# Substitutions in an antibody Fv against a phage associated protein

The target is a phage associated protein, or possibly one domain of it: MKIDYINFFEQVVPDWMRESNVKMQEVGFNTEAYWQWANQSIVAICEKYGNDSLINGQFHLIWEWLEDKANGG

The starting Fv, numbered sequentially along each chain, is: VH: QVQLVQSGAEVKKPGSSVKVSCKASGGFGFGLFAIISWVRQAPGQGLEWMGGIFDFLQEANYAQKFQGRVTITADESTSTAYMELSSLRSEDTAVYYCARSRRRFGMEVWGQGTTVTVSS VL: DIQMTQSPSSVSTSVGDRVTITCRASQDISNDLAWYQQKPGKAPKLLIYDASSLQSGVPSRFSGSGSGTDFTLTISTLQPEDFATYYCQQDYNGVWTFGGGTKVDIK

Co-folded model of the target and the binder:
């Protein structure tokens, strides 16, 4: 599988971030509904790219950042 | 805050199996990239890591001592992890803990422990 | 599996004393070493991760140092609530191990 990493960082990641902001406005941050959406959407992207280490690594960082914010960081 | 709640105490006969559950409660469950570990402690003894699972990839690793007797699984949809230990012996009598870690941050959240007693 | 040798196995000490506990790995584990405190009947509590990083909510009298194979936990001024058993644990690879523990008792 040949991965278009430039498109991933230019389109897929920013699009996900925008969708996340919309979801936070809809259901609130740190709610069960938000985390369920975040989990499912990230899994879908990671699976689409065959669990490539760079793709998974990027969303791992995003998820950890969100956990820290939920815990007051 | 993430909390880990384990299933209740068990009394088992030698040669049988036990399956202990660990459910994450709170906002984000275990965490998408968390590792869920099982650690046991026999009476008066130290901590012993049995194994852990990276639920995101369903990849489990086991301490050599338990390889072949322990199976660790996780169900993302219910935010529940399981540890099954087979061919029980009296020396398997212990408190069994689940714990969650983020990569490189240690086991920061622990369950309350499940006492498993193996006696004839 | 990586072996973790922890010493001493026990220490008798007094409030206000400085306590030092050591842990040695059977191979280089970089700084992938955590320290835990456990009181009787309770689950362990994380104190230090990455050899020297203090977990949130842990008093600053606890500190960790070392890298490679030799690691140290220090309690600078022991408090009454610090009488407990302490464990090191390596998380270098996918197969983790604890040290044998150090019981810190009142003298």

All structures and binding effects described here come from computation, with none measured at the bench.

## 1. VH F28W and F33H

The first mutant changes two CDR-H1 phenylalanines. VH F28 rests against target W35 and E67, and VH F33 against target F59, H60 and W63.

It ranks far worse than the starting design, which remains the template. No reliable binding geometry emerges. Tryptophan may be too bulky at 28, or histidine too polar for the aromatic patch around 33, but the pair cannot be separated.

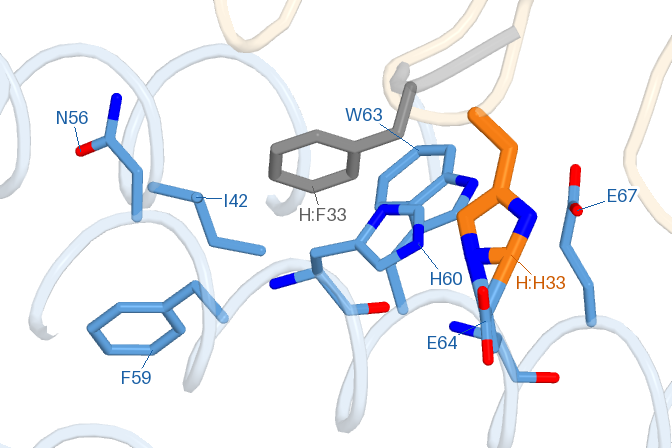
VH F33H near target F59, H60 and W63, with the old side chain in gray, the new one in orange and target residues in blue. Dashes in these pictures mark polar contacts in a single prediction; some don't hold up in repeat predictions, and the text doesn't count them.

## 2. VH F28Y and VL W96L

VH F28Y adds a hydroxyl to the ring that lies on target W35 and E67. VL W96, in CDR-L3, has no steady contact with the target.

The modelled interaction gets stronger, and this mutant becomes the template. VH Y28 keeps both contacts and adds a hydrogen bond to target N71, while VL L96 stays out of the interface. Elsewhere, VH F33 picks up target I42, and VH R102 loses its salt bridge to target E64. The new hydrogen bond is the likeliest benefit, though an indirect contribution from VL is possible.

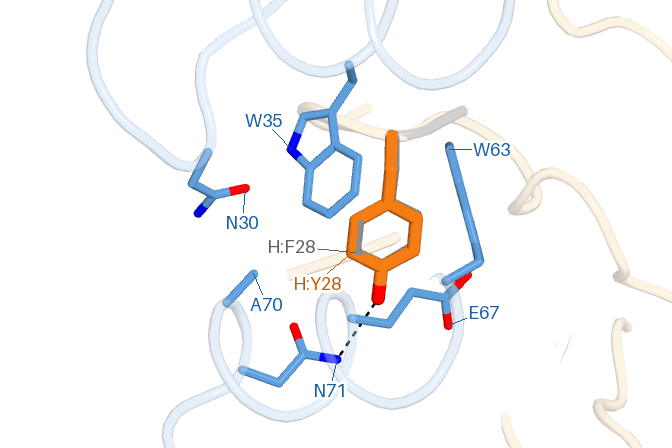
VH F28Y with target W35, E67 and N71.

## 3. VH L32D

Aspartate replaces the CDR-H1 leucine that nestles among target N39, I42 and W63.

Predicted affinity decreases sharply, and the template stands. The complex cannot be modelled with confidence, and here a single substitution is responsible. A carboxylate against isoleucine and tryptophan would probably shed water with little compensation, while also giving up leucine's hydrophobic contact.

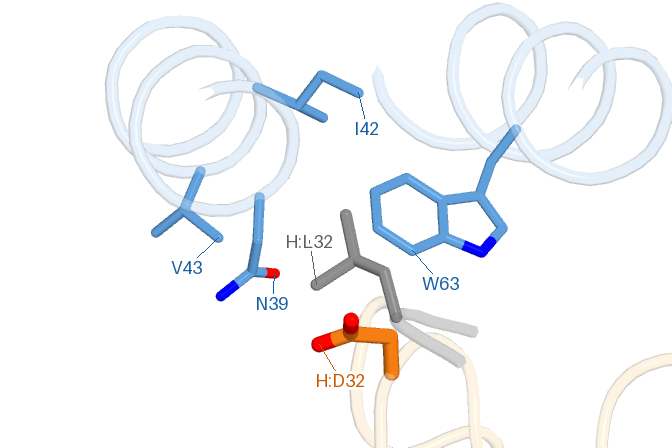
VH L32D with target N39, I42, V43 and W63.

## 4. VH F30W, G31K, L57H and F105Y

Three of these residues only graze the target: VH F30 at target E67, VH G31 at target W63 and E67, and VH F105, in CDR-H3, at target E64. VH L57, in CDR-H2, leans on target N51, a loop residue.

The mutant scores far below the template and is dropped. Its placement on the target is uncertain, and any of the four changes could be responsible. One candidate is G31K, since a glycine close to the target may leave no room for a side chain.

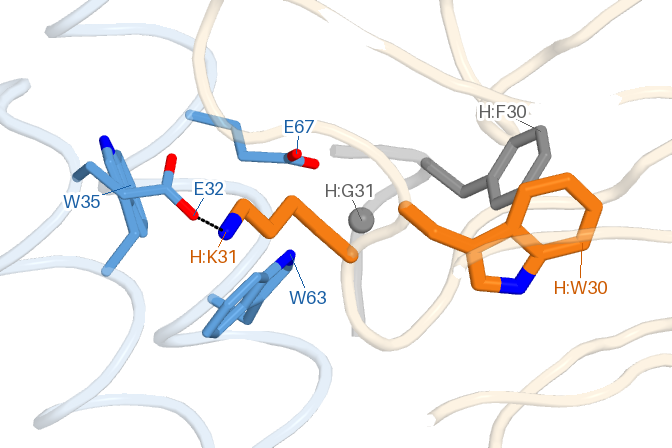
VH G31K and F30W with target W35, W63 and E67.

## 5. VH L57Y

On its own this time, the leucine touching target N51 is replaced by tyrosine.

This mutant ranks better and takes over as the template. VH Y57 trades the N51 contact for a hydrogen bond to target N56, and VH F33 lets go of target I42. The neighborhood is polar, so a long side chain ending in a hydroxyl plausibly suits it better than leucine does.

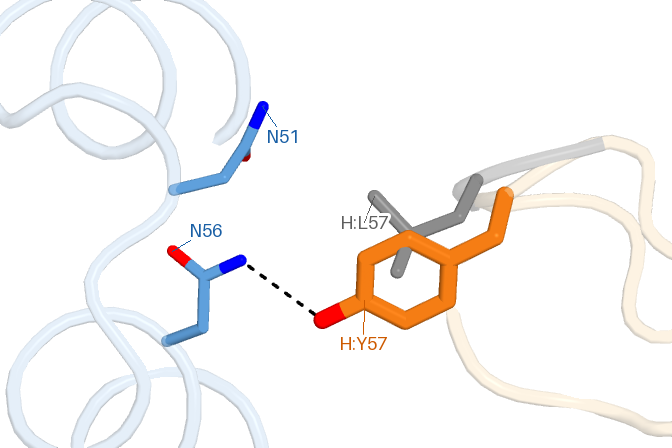
VH L57Y with target N51 and N56.

## 6. VH Y28H and L32M

VH Y28 lies against target W35 and E67 and hydrogen bonds to target N71. VH L32 contacts target I42 and W63.

The modelled interaction gets much weaker, so neither substitution is kept. There is no dependable structure to inspect. Histidine may fall short of N71, and flexible methionine may fit less snugly than branched leucine. Either could explain the loss, conservative as both look.

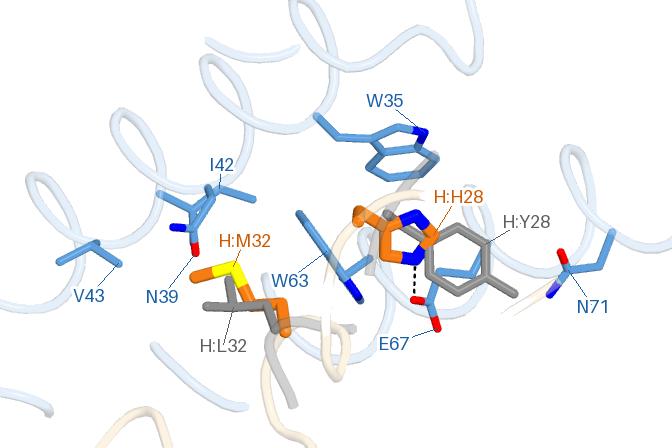
VH L32M and Y28H with target W35, I42, W63, E67 and N71.

## 7. VH G31I and Y57S

Isoleucine replaces the glycine skimming target W63 and E67, and serine replaces the tyrosine bonded to target N56.

Against the template, the pair ranks far worse and is discarded. The prediction settles on no clear binding mode. Serine has a hydroxyl but lacks tyrosine's reach, and a β-branched residue at 31 could crowd the target or distort CDR-H1.

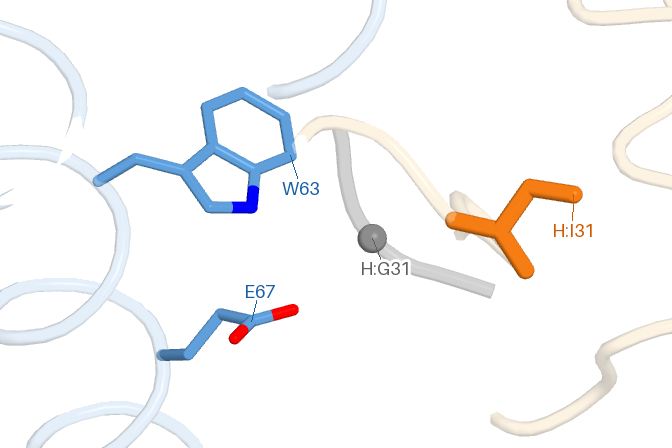
VH G31I with target W63 and E67.

## 8. VH F33N and R102Y

VH F33 sits against target F59, H60 and W63. VH R102, in CDR-H3, lies along target E64 and forms a salt bridge with target D68.

Predicted affinity decreases steeply, leaving the template unchanged. The Fv can no longer be placed reliably. The mutant removes both a ring from an aromatic patch and a positive charge from an acidic one, and either loss might suffice.

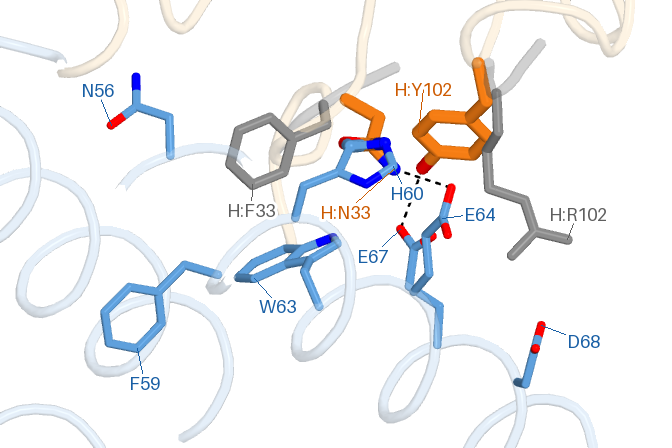
VH F33N and R102Y with target F59, H60, W63, E64 and D68.

## 9. VH G31I and F33K

G31I, at the fringe of target W63 and E67, is now paired with lysine in place of the ring that meets target F59, H60 and W63.

This combination scores far below the template and is set aside, again without a trustworthy complex. Lysine can pair with aromatic rings, but it probably cannot replace phenylalanine's flat, nonpolar face here. G31I is an equally open suspect.

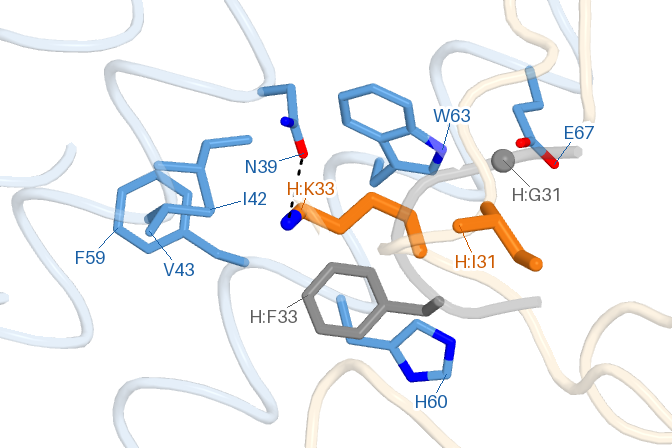
VH F33K and G31I with target F59, H60, W63 and E67.

## 10. VH L32W and R100S

The leucine against target I42 and W63 grows to tryptophan, and the CDR-H3 arginine that forms a salt bridge with target E67 shrinks to serine.

The mutant ranks far worse, and the template is retained. With the docking uncertain, the reasons are conjecture: an indole may overfill the space that leucine occupies, and serine cannot supply a salt bridge.

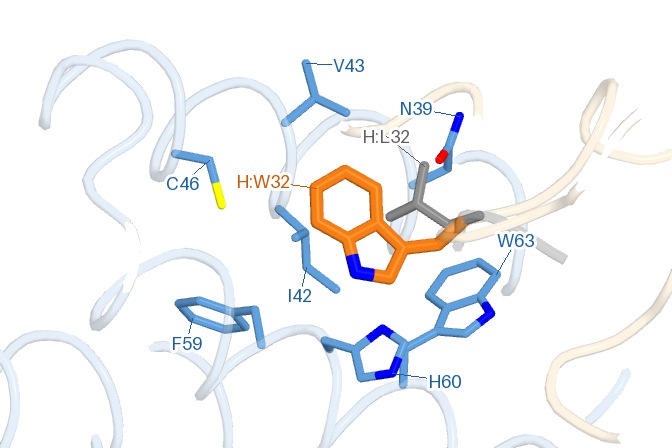
VH L32W with target N39, I42, V43 and W63.

## 11. VH G31V and L32V

Valines go into adjacent positions, replacing the glycine that brushes target W63 and E67 and the leucine that touches target I42 and W63.

The modelled interaction gets far weaker, and both are rejected. No convincing arrangement of the complex is found. Valine may be too short at 32 and too large at 31, and consecutive β-branched residues could also reshape the loop.

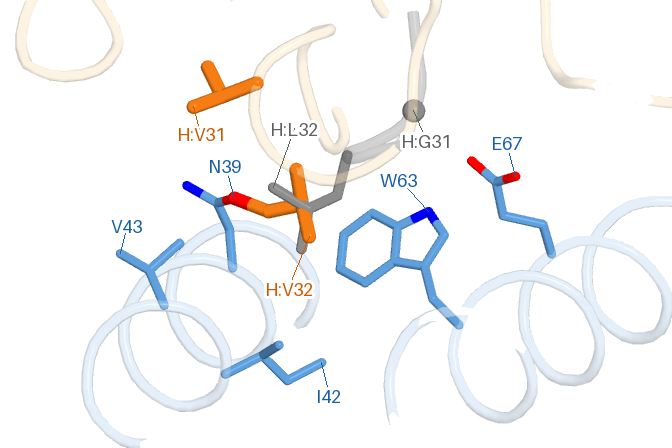
VH L32V and G31V with target I42, W63 and E67.

## 12. VH R103V and E108S

Both substitutions remove a charge from CDR-H3. VH R103 rests on target H60, whereas VH E108 makes no lasting target contact.

Predicted affinity increases, making this the new template. VH V103 still touches H60, and VH S108 remains clear of the target. The contacts do not explain the gain. Arginine's charge seems dispensable at 103, and losing a glutamate might help near an acidic target, but neither change is tested alone.

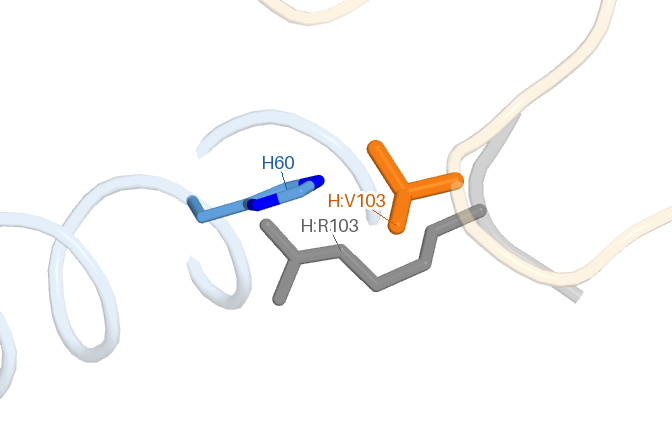
VH R103V with target H60.

## 13. VH F30L and A60T, VL N31T and N93S

VH F30 makes only glancing contact with target E67. VH A60 in CDR-H2, VL N31 in CDR-L1 and VL N93 in CDR-L3 make no steady contact.

The mutant scores above the template, and all four substitutions are carried forward. None of the new residues engages the target consistently. However, VH L32 gains target V43, VH Y57 moves its hydrogen bond from target N56 to H60, and VH V103 leaves H60. This suggests an indirect resettling of the loops, which cannot be credited to any one change.

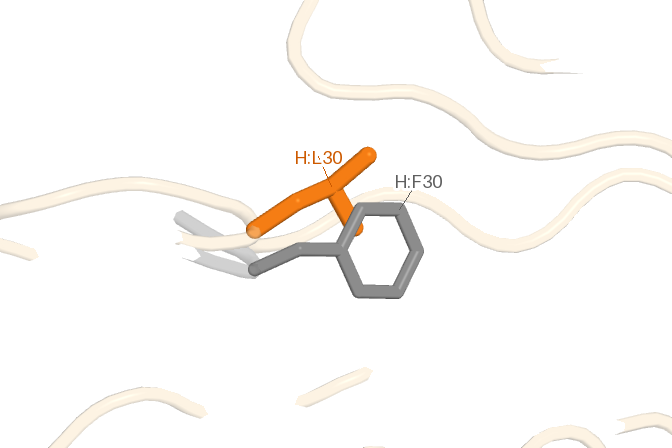
VH F30L, with no target residue close enough to be drawn.

## 14. VH R100H

Histidine replaces the arginine paired with target E67.

This mutant ranks worse, so the template keeps its arginine. VH H100 has no persistent target contact, and the hydrogen bond from VH Y57 to target H60 also disappears. Shorter and mostly neutral, histidine probably lacks both the reach and the charge that E67 calls for.

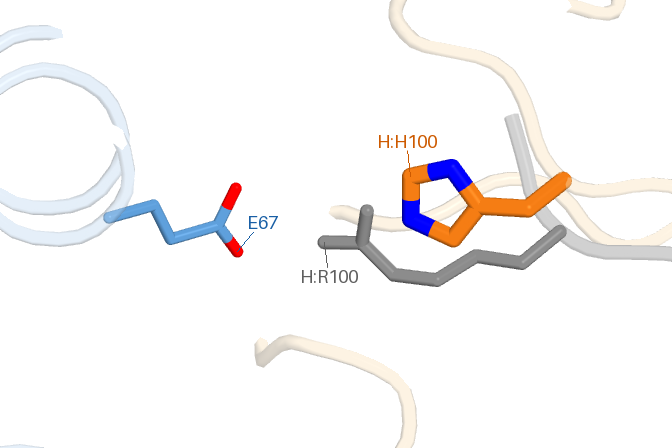
VH R100H with target E67.

## 15. VH L32S and F54Y

In this template, VH L32 contacts target N39, I42, V43 and W63. VH F54, in CDR-H2, just brushes target H60.

Predicted affinity decreases greatly, and the mutant is not adopted. VH S32 hydrogen bonds to N39 and still touches W63, but loses I42 and V43. VH Y54 remains marginal at H60. VH F56 shifts away from target N56 and toward I42 and V43, while VH Y57 switches its hydrogen bond back to N56. L32S is the likelier cause, since a new hydrogen bond may not repay the lost hydrophobic contact, although F54Y could contribute.

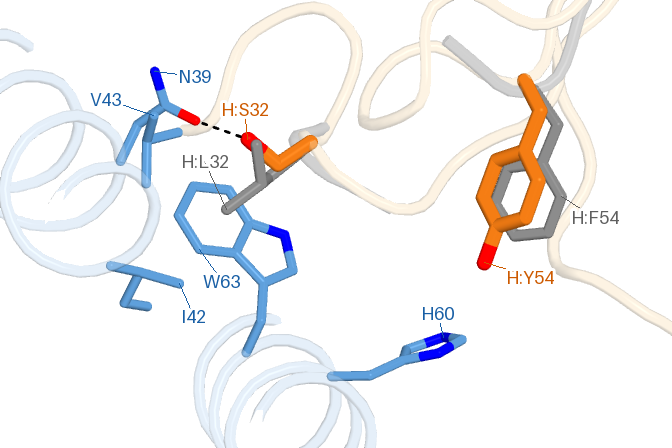
VH L32S and F54Y with target N39, I42, V43, H60 and W63.

## 16. VH G31S and F33D

Serine replaces the glycine at the edge of target W63 and E67, and aspartate replaces the ring against target F59, H60 and W63.

The result scores far below the template, which stays as it is. The complex is too uncertain to yield contacts. A carboxylate seems a poor match for aromatic residues near an acidic stretch of helix, and even serine might disturb a glycine-dependent backbone.

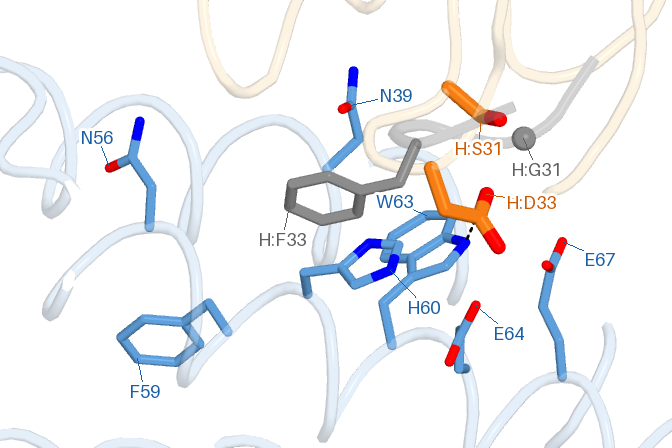
VH F33D and G31S with target F59, H60, W63, E64 and E67.

## The best design

Mutant 13 is the best overall, ranking far better than the start and with a confidently predicted interface. It carries VH F28Y, F30L, L57Y, A60T, R103V and E108S, along with VL N31T, N93S and W96L.

Its sequence is: VH: QVQLVQSGAEVKKPGSSVKVSCKASGGYGLGLFAIISWVRQAPGQGLEWMGGIFDFYQETNYAQKFQGRVTITADESTSTAYMELSSLRSEDTAVYYCARSRVRFGMSVWGQGTTVTVSS VL: DIQMTQSPSSVSTSVGDRVTITCRASQDISTDLAWYQQKPGKAPKLLIYDASSLQSGVPSRFSGSGSGTDFTLTISTLQPEDFATYYCQQDYSGVLTFGGGTKVDIK

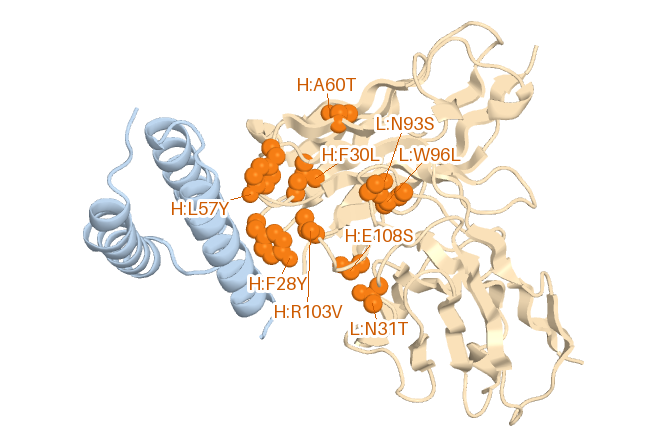
The whole final complex, with the target in pale blue, the Fv in pale orange and the side chains that differ from the start as orange spheres.

## What this target wants from a binder

The predictions favor a VH-dominated interface on the target's helices, with a hydrophobic center. VH L32 covers target N39, I42, V43 and W63, VH F33 meets target F59, H60 and W63, and VH F56 contacts target C46 and N56. Leucine at 32, phenylalanine at 33 and the adjoining VH G31 are best kept. Every mutant that alters them ranks far worse, although only L32D is tested alone.

Around that center, the models favor tyrosines that reach polar partners. VH Y28 lies on target W35, E67 and A70 and hydrogen bonds to N71, while VH Y57 bonds to target H60 or, in some models, N56. The framework helps too, with VH E76 bonding to target N39 and VH Q1 touching target N71.

The target's acidic stretch appears to want long, positive side chains. VH R100 pairs with target E67, and VH R102 pairs with E67 and D68 and hydrogen bonds to the backbone of E64.

The predictions therefore argue against charged or small polar residues in the hydrophobic center, side chains at VH 31, and loss of those arginines. There appears to be more freedom at VH 103 and at positions with little or no target contact, where combined substitutions can improve the ranking.